The target is a bacterial hemoglobin-like protein, a member of a largely helical family best known for binding heme. The binder is an antibody Fv, a heavy-chain variable domain paired with a light-chain one. Residues are numbered sequentially along each chain shown.

Target sequence: MQTLYDQLGGEQKVRELADAFYDVMDTNERAKTIRALHPKNLDASREKFFMFLSGWLGGPPLYVNHFGHPRLRARHLPFPIGEKERDEWMLCMREAMNRVGLNDLVKAQLEGAFFRTADFMRNQG

Starting design, heavy chain and then light chain: VH: DVQLQQSGAELVRPGASVKLSCKASGYTFTNSIVHWVKQTPVHGLEWIGAIFLVNDRIAYSQKFKGKATKTADKSSSTAYMELRSLTSEDSAVYYCTIEDPDYDAIAYWGQGTLVTVSS VL: DIVMTQSPKSMSMSVGERVTLSCKASENIFIFVSWYQQKPEQSPKLLIYGAFFRFTGVPDRFTGSGSATDFTLTLSSVQAEDLADYYCGQGILLPRTFGAGTKLELK

The site combined greasy and charged surface. Target helices supplied Phe52, Trp56, Val64, Leu72, Leu77 and Phe120, along with the arginines Arg73 and Arg116. Loops added His69, Pro70, Arg71 and the stretches 78–80 and 122–125. In the starting model, the heavy chain covered Arg71 to Leu77 and reached Asn123, while the light chain covered Phe52 to Pro70, Arg116 and Phe120. The structures and the binding effects described here were all calculated; none was measured in a laboratory.

Each trial altered the working design, the best one so far, and a change was kept only if it was predicted to improve binding.

## Trial 1: heavy-chain Asp102Glu with light-chain Leu93Ile

Heavy-chain Asp102Glu, in CDR-H3, was paired with light-chain Leu93Ile, in CDR-L3. Together they were computed to be favorable, and both were carried forward. Heavy-chain Asp102 had formed a salt bridge with target Arg71, and Glu102 kept it. Light-chain Leu93 had rested against target Arg116, as did Ile93. Elsewhere, heavy-chain Phe52 gained contact with target Arg73, while heavy-chain Asn31 lost a backbone hydrogen bond to that residue. Both mutations were conservative, one preserving negative charge and the other a greasy side chain. The contacts did not show which one mattered.

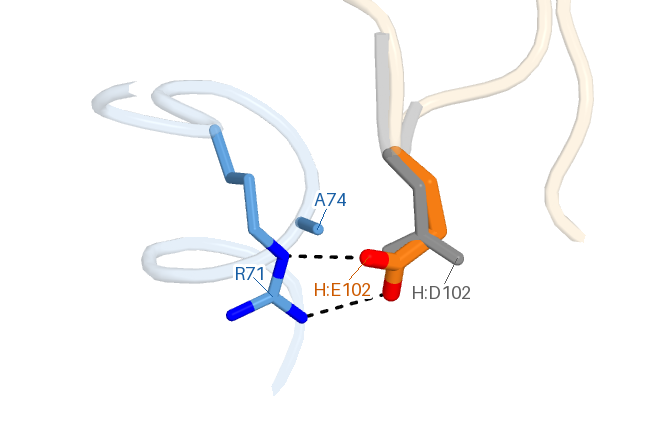
Heavy-chain Asp102Glu, with the old side chain in gray, the new one in orange, and target residues Arg71 and Ala74 in blue. The close-ups each come from a single predicted structure, whose polar contacts are dashed; the discussion ignores those that don't recur across predictions.

## Trial 2: heavy-chain Asn55Arg

The mutation was heavy-chain Asn55Arg, in CDR-H2. It was predicted to improve binding and joined the working design. The Asn55 side chain had hydrogen-bonded to the backbone of target Asn123 and lain against Asn123 and Gln124. Arg55 kept the packing but exchanged that hydrogen bond for new ones to the backbone of Pro78 and Phe79, and it also touched Phe79 and Pro80. The likely reason is size: arginine is longer than asparagine and still polar, so it could engage a second loop without leaving the first.

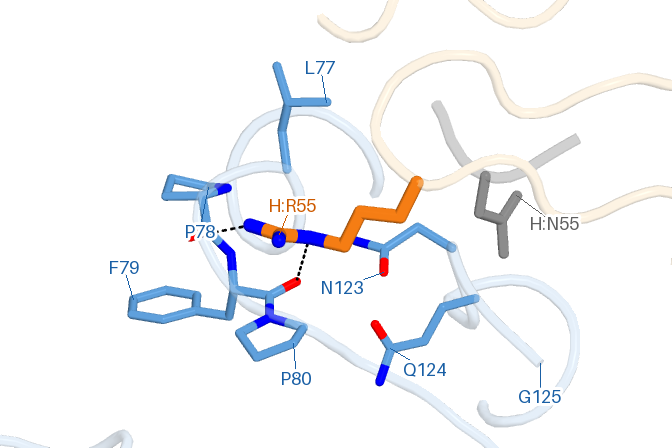
Heavy-chain Asn55Arg near target residues Pro78, Phe79, Pro80, Asn123 and Gln124.

## Trial 3: heavy-chain Glu102Asp

Heavy-chain Glu102Asp restored the original CDR-H3 residue, now alongside heavy-chain Arg55 and light-chain Ile93. The modelled interaction became weaker, so Glu102 stayed. Both acids formed the salt bridge with target Arg71, and no other contact changed. The contact list therefore does not explain the difference, although the shorter aspartate may have suited the arginine less well. Because this mutation was made alone, it isolated a predicted preference for glutamate at position 102.

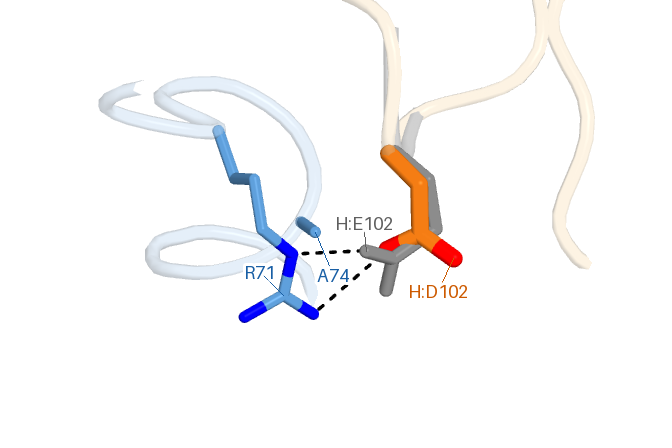
Heavy-chain Glu102Asp beside target residues Arg71 and Ala74.

## Trial 4: heavy-chain Arg55Ile

In heavy-chain Arg55Ile, a greasy, branched side chain took the place of the CDR-H2 arginine. It was expected to reduce affinity by a large margin, and Arg55 was retained. Arg55 had hydrogen-bonded to the backbone of target Pro78 and Phe79 while packing on Phe79, Pro80, Asn123 and Gln124. Ile55 touched only Asn123 and Gln124. Heavy-chain Phe52 and Val54 also lost contact with Asn123. An isoleucine side chain cannot hydrogen-bond, which probably accounts for part of the loss.

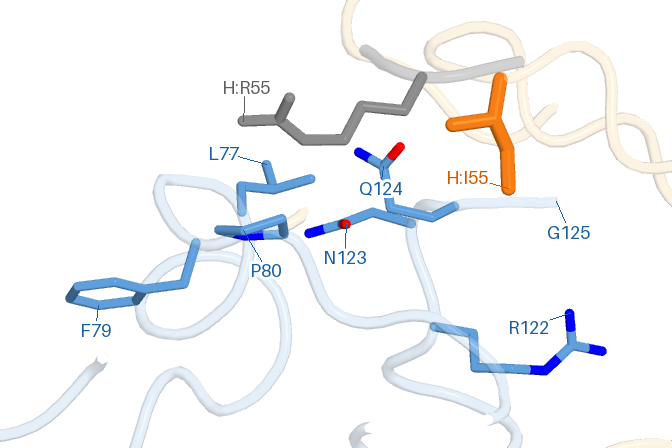
Heavy-chain Arg55Ile near target residues Phe79, Pro80, Asn123 and Gln124.

## Trial 5: light-chain Ile93Tyr

Light-chain Ile93Tyr placed a large aromatic residue in CDR-L3. The variant ranked lower in predicted binding, and Ile93 remained. Ile93 had packed against target Arg116. Tyr93 did the same and added both packing and a hydrogen bond to Thr117, so the local contacts grew. Across the interface, however, heavy-chain Arg55 lost its hydrogen bond to the backbone of Phe79, and heavy-chain Asn31 lost contact with Leu77. The bulkier ring may have cost more in fit than its new contacts returned.

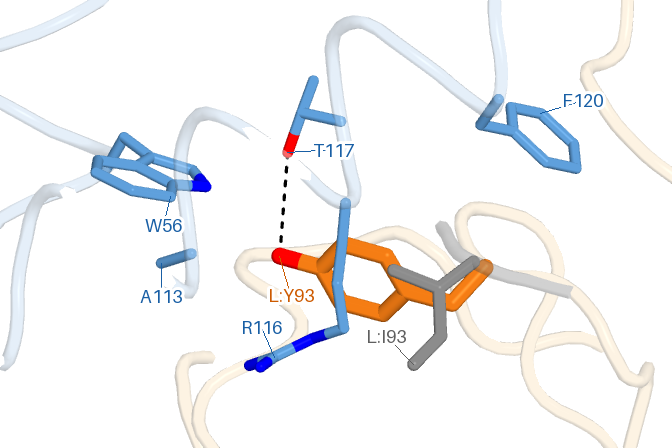
Light-chain Ile93Tyr near target residues Arg116 and Thr117.

## Trial 6: light-chain Phe32Val with Gly91Met

Two light-chain mutations were made together: Phe32Val in CDR-L1 and Gly91Met in CDR-L3. The pair was computed to be strongly unfavorable and was dropped. Phe32 had packed on target Phe52, Pro70 and Leu72, and the Gly91 backbone had hydrogen-bonded to Arg73. Neither replacement could be placed with confidence, so their contacts are unknown. Valine is smaller than phenylalanine and not aromatic, which may have left the greasy patch poorly filled, but the two effects cannot be separated.

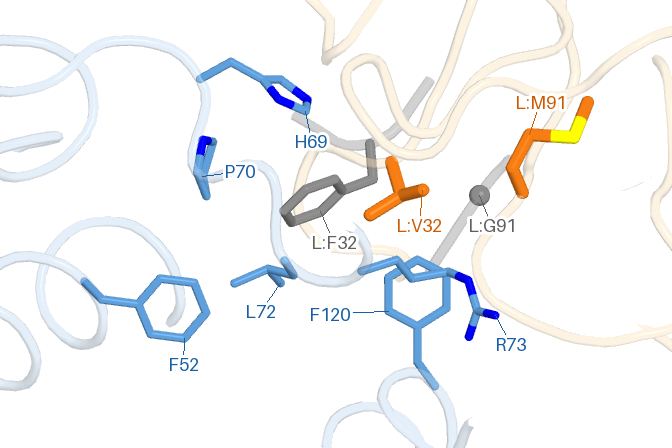
Light-chain Phe32Val and Gly91Met near target residues Phe52, Pro70, Leu72 and Arg73.

## Trial 7: light-chain Ile31Gln

Light-chain Ile31Gln put a polar side chain into CDR-L1. It was predicted to impair binding, and Ile31 was kept. Ile31 had sat against target Pro70, whereas Gln31 packed on Val64 instead, and light-chain Phe30 lost its own contact with Val64. Heavy-chain Asp104 gained hydrogen bonds to His69 and to the backbone of Arg71, yet these did not rescue the prediction. A plausible reason is that polar glutamine was a poorer partner than isoleucine for greasy surface.

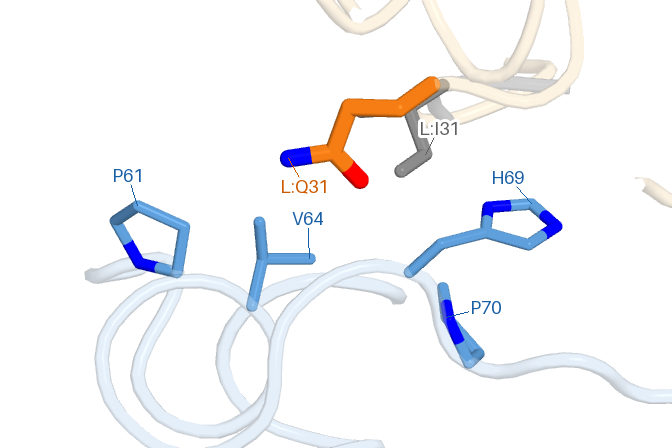
Light-chain Ile31Gln near target residues Val64 and Pro70.

## Trial 8: light-chain Asn28Phe with Phe32Ile

Light-chain Asn28Phe and Phe32Ile both fell in CDR-L1. Combined, they were expected to reduce affinity greatly, and neither was adopted. The Asn28 side chain had hydrogen-bonded to the backbone of target Trp56; Phe28 packed on Trp56 and Ala113 instead. Phe32 had covered Phe52, Pro70 and Leu72, while Ile32 touched Phe120. The phenylalanine side chain at position 28 could not replace the lost hydrogen bond, and this may have contributed. How much of the penalty belonged to each mutation remains open.

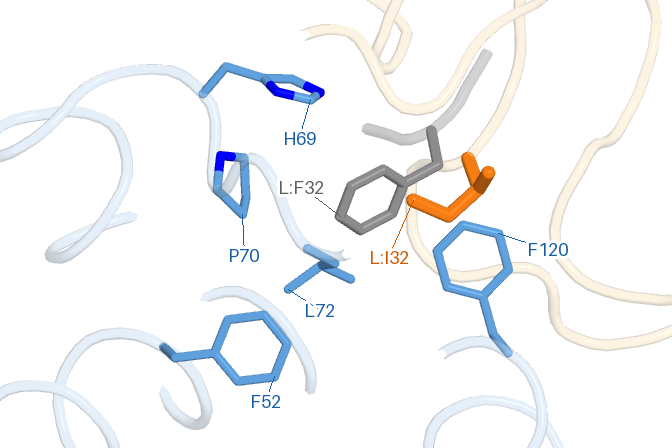
Light-chain Phe32Ile near target residues Phe52, Pro70, Leu72 and Phe120.

## Trial 9: light-chain Gly91Leu

Light-chain Gly91Leu gave a side chain to a CDR-L3 position that had none. The modelled interaction weakened, and Gly91 was retained. The Gly91 backbone had hydrogen-bonded to target Arg73. That bond disappeared with Leu91, which made only slight contact with Phe120. Heavy-chain Arg55 also lost its hydrogen bond to the backbone of Phe79. The added bulk was probably hard to accommodate here, and the small greasy contact did not make up for it.

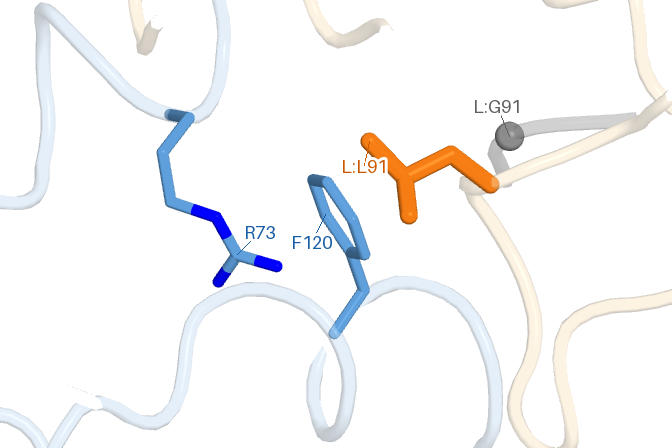
Light-chain Gly91Leu near target residues Arg73 and Phe120.

## Trial 10: heavy-chain Val54Ile with Arg57Val

Heavy-chain Val54Ile and Arg57Val altered two CDR-H2 positions at once. The double mutant ranked far lower in predicted binding, leaving the working design as it was. Val54 had packed on target Leu77 and Asn123; Ile54 kept only Leu77. Arg57 had formed a salt bridge with Asp119, hydrogen-bonded to the backbone of Asp119 and Arg122, and packed on Arg122, Asn123 and Gln124. Val57 touched Gln124 alone. Uncharged valine cannot form a salt bridge, so its loss is a likely contributor, although the pair was never split.

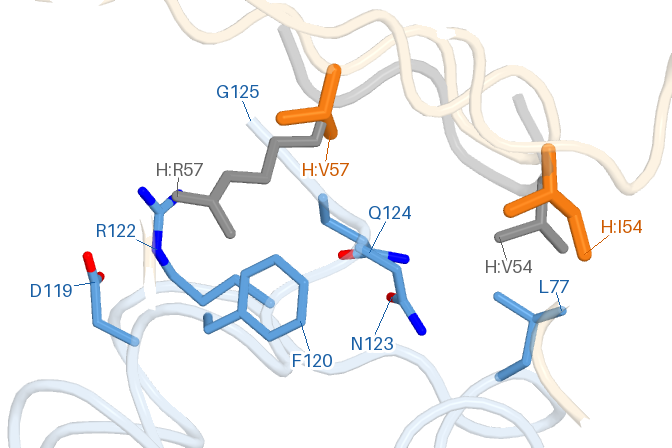
Heavy-chain Val54Ile and Arg57Val near target residues Leu77, Asp119, Arg122, Asn123 and Gln124.

## Trial 11: light-chain Gly50Asn

Light-chain Gly50Asn introduced a polar side chain in CDR-L2. It was computed to be unfavorable, and Gly50 stayed. Gly50 had made only marginal contact with target His69, while Asn50 packed on that residue and hydrogen-bonded to it. Nearby contacts shifted: the heavy-chain backbone hydrogen bond to His69 passed from Tyr103 to Glu102, and heavy-chain Asp104 no longer packed on His69. Perhaps the larger residue disturbed an arrangement that already worked, but the contacts do not settle the matter.

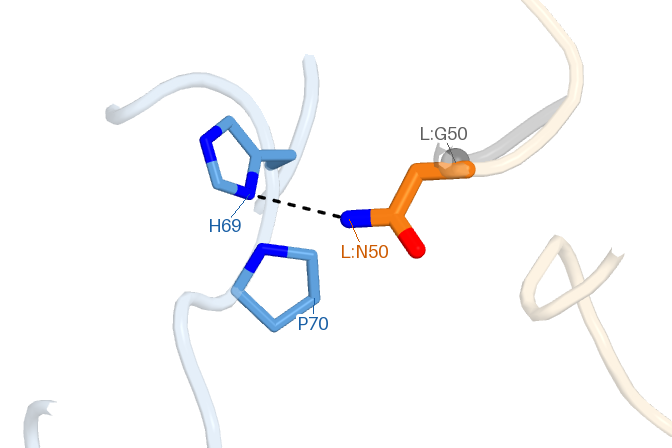
Light-chain Gly50Asn near target residues His69 and Pro70.

## Trial 12: heavy-chain Tyr103Met

Heavy-chain Tyr103Met exchanged an aromatic CDR-H3 side chain for a flexible, greasy one. It was expected to enhance affinity and entered the working design. The only listed contact at this position, a backbone hydrogen bond to target His69, was the same before and after. Nothing in the contacts explains the gain.

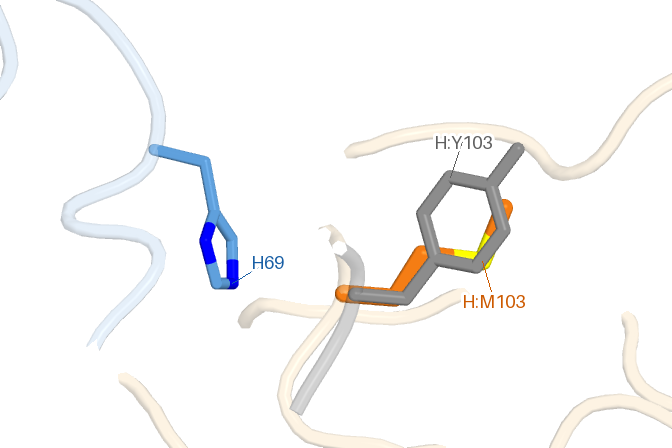
Heavy-chain Tyr103Met beside target residue His69.

## Trial 13: heavy-chain Asp104Tyr with light-chain Leu94Phe

Heavy-chain Asp104Tyr, in CDR-H3, was combined with light-chain Leu94Phe, in CDR-L3. Binding was predicted to be severely impaired, and both original residues were kept. Asp104 had formed a salt bridge with target Arg73, hydrogen-bonded to the backbone of Leu72 and Arg73, and packed on the stretch from His69 to Arg73 by way of Arg71. Leu94 had rested on Phe120. Neither new side chain could be positioned confidently. Tyrosine lacks aspartate's negative charge, a probable handicap beside Arg73, but the share due to Phe94 is unknown.

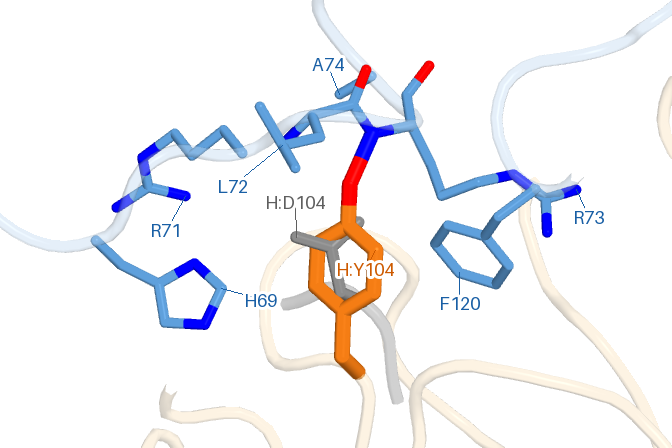
Heavy-chain Asp104Tyr near target residues His69, Arg71, Leu72 and Arg73.

## Trial 14: heavy-chain Arg55Leu

Heavy-chain Arg55Leu tested a second greasy residue at this CDR-H2 position. It was computed to be far less favorable, and Arg55 remained. Leu55 still packed on target Asn123 and Gln124 but lost the contact with Pro80 and the hydrogen bonds to the backbone of Pro78 and Phe79. As with isoleucine, a side chain unable to hydrogen-bond is the likeliest weakness.

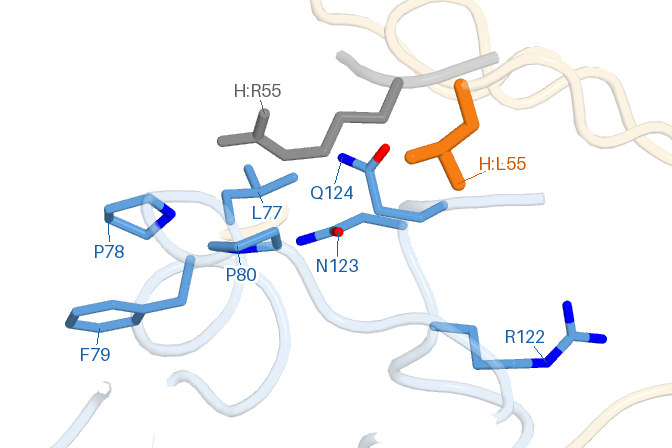
Heavy-chain Arg55Leu near target residues Pro78, Phe79, Pro80, Asn123 and Gln124.

## The final design

The best design overall was the one reached in trial 12. It carried heavy-chain Asn55Arg, Asp102Glu and Tyr103Met, plus light-chain Leu93Ile, and its predicted binding was far better than that of the starting design.

Final design, heavy chain and then light chain: VH: DVQLQQSGAELVRPGASVKLSCKASGYTFTNSIVHWVKQTPVHGLEWIGAIFLVRDRIAYSQKFKGKATKTADKSSSTAYMELRSLTSEDSAVYYCTIEDPEMDAIAYWGQGTLVTVSS VL: DIVMTQSPKSMSMSVGERVTLSCKASENIFIFVSWYQQKPEQSPKLLIYGAFFRFTGVPDRFTGSGSATDFTLTLSSVQAEDLADYYCGQGIILPRTFGAGTKLELK

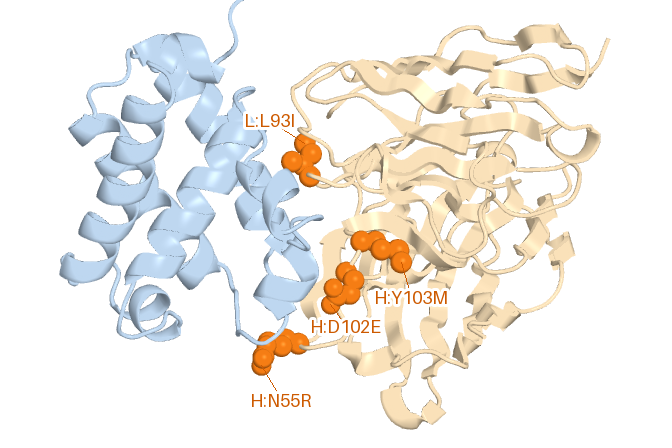
The whole final complex, with the target in pale blue, the antibody in pale orange, and the side chains that differ from the start as orange spheres.

## What this target wants from a binder

The predictions favored a long, polar, positively charged side chain at heavy-chain position 55. Arginine there surpassed asparagine, isoleucine and leucine, apparently by bridging the target loops at 78–80 and 123–124. Acids suited the arginine-rich edge: glutamate was preferred to aspartate at heavy-chain 102, facing Arg71, and Asp104 faced Arg73. Heavy-chain Arg57, paired with Asp119, also appeared worth keeping. The evidence for positions 57 and 104 is less certain, because each was changed only alongside another residue.

On the light chain, greasy side chains suited the greasy surface. Ile31 was favored over glutamine beside Pro70, and Ile93 over tyrosine beside Arg116. Phe32 seemed valuable against Phe52, Pro70 and Leu72, though both of its replacements came with a second mutation. Small residues were favored at positions 50 and 91, where asparagine and leucine, each tried alone, were predicted to weaken binding. Methionine was preferred to tyrosine at heavy-chain 103, for reasons the contacts leave open.

The predictions advise against removing charge beside the target's arginines, replacing heavy-chain Arg55 with a greasy residue, or adding bulk where glycine already fits. They also caution that a new local contact, like those of Tyr93 and Asn50, does not guarantee a better interface.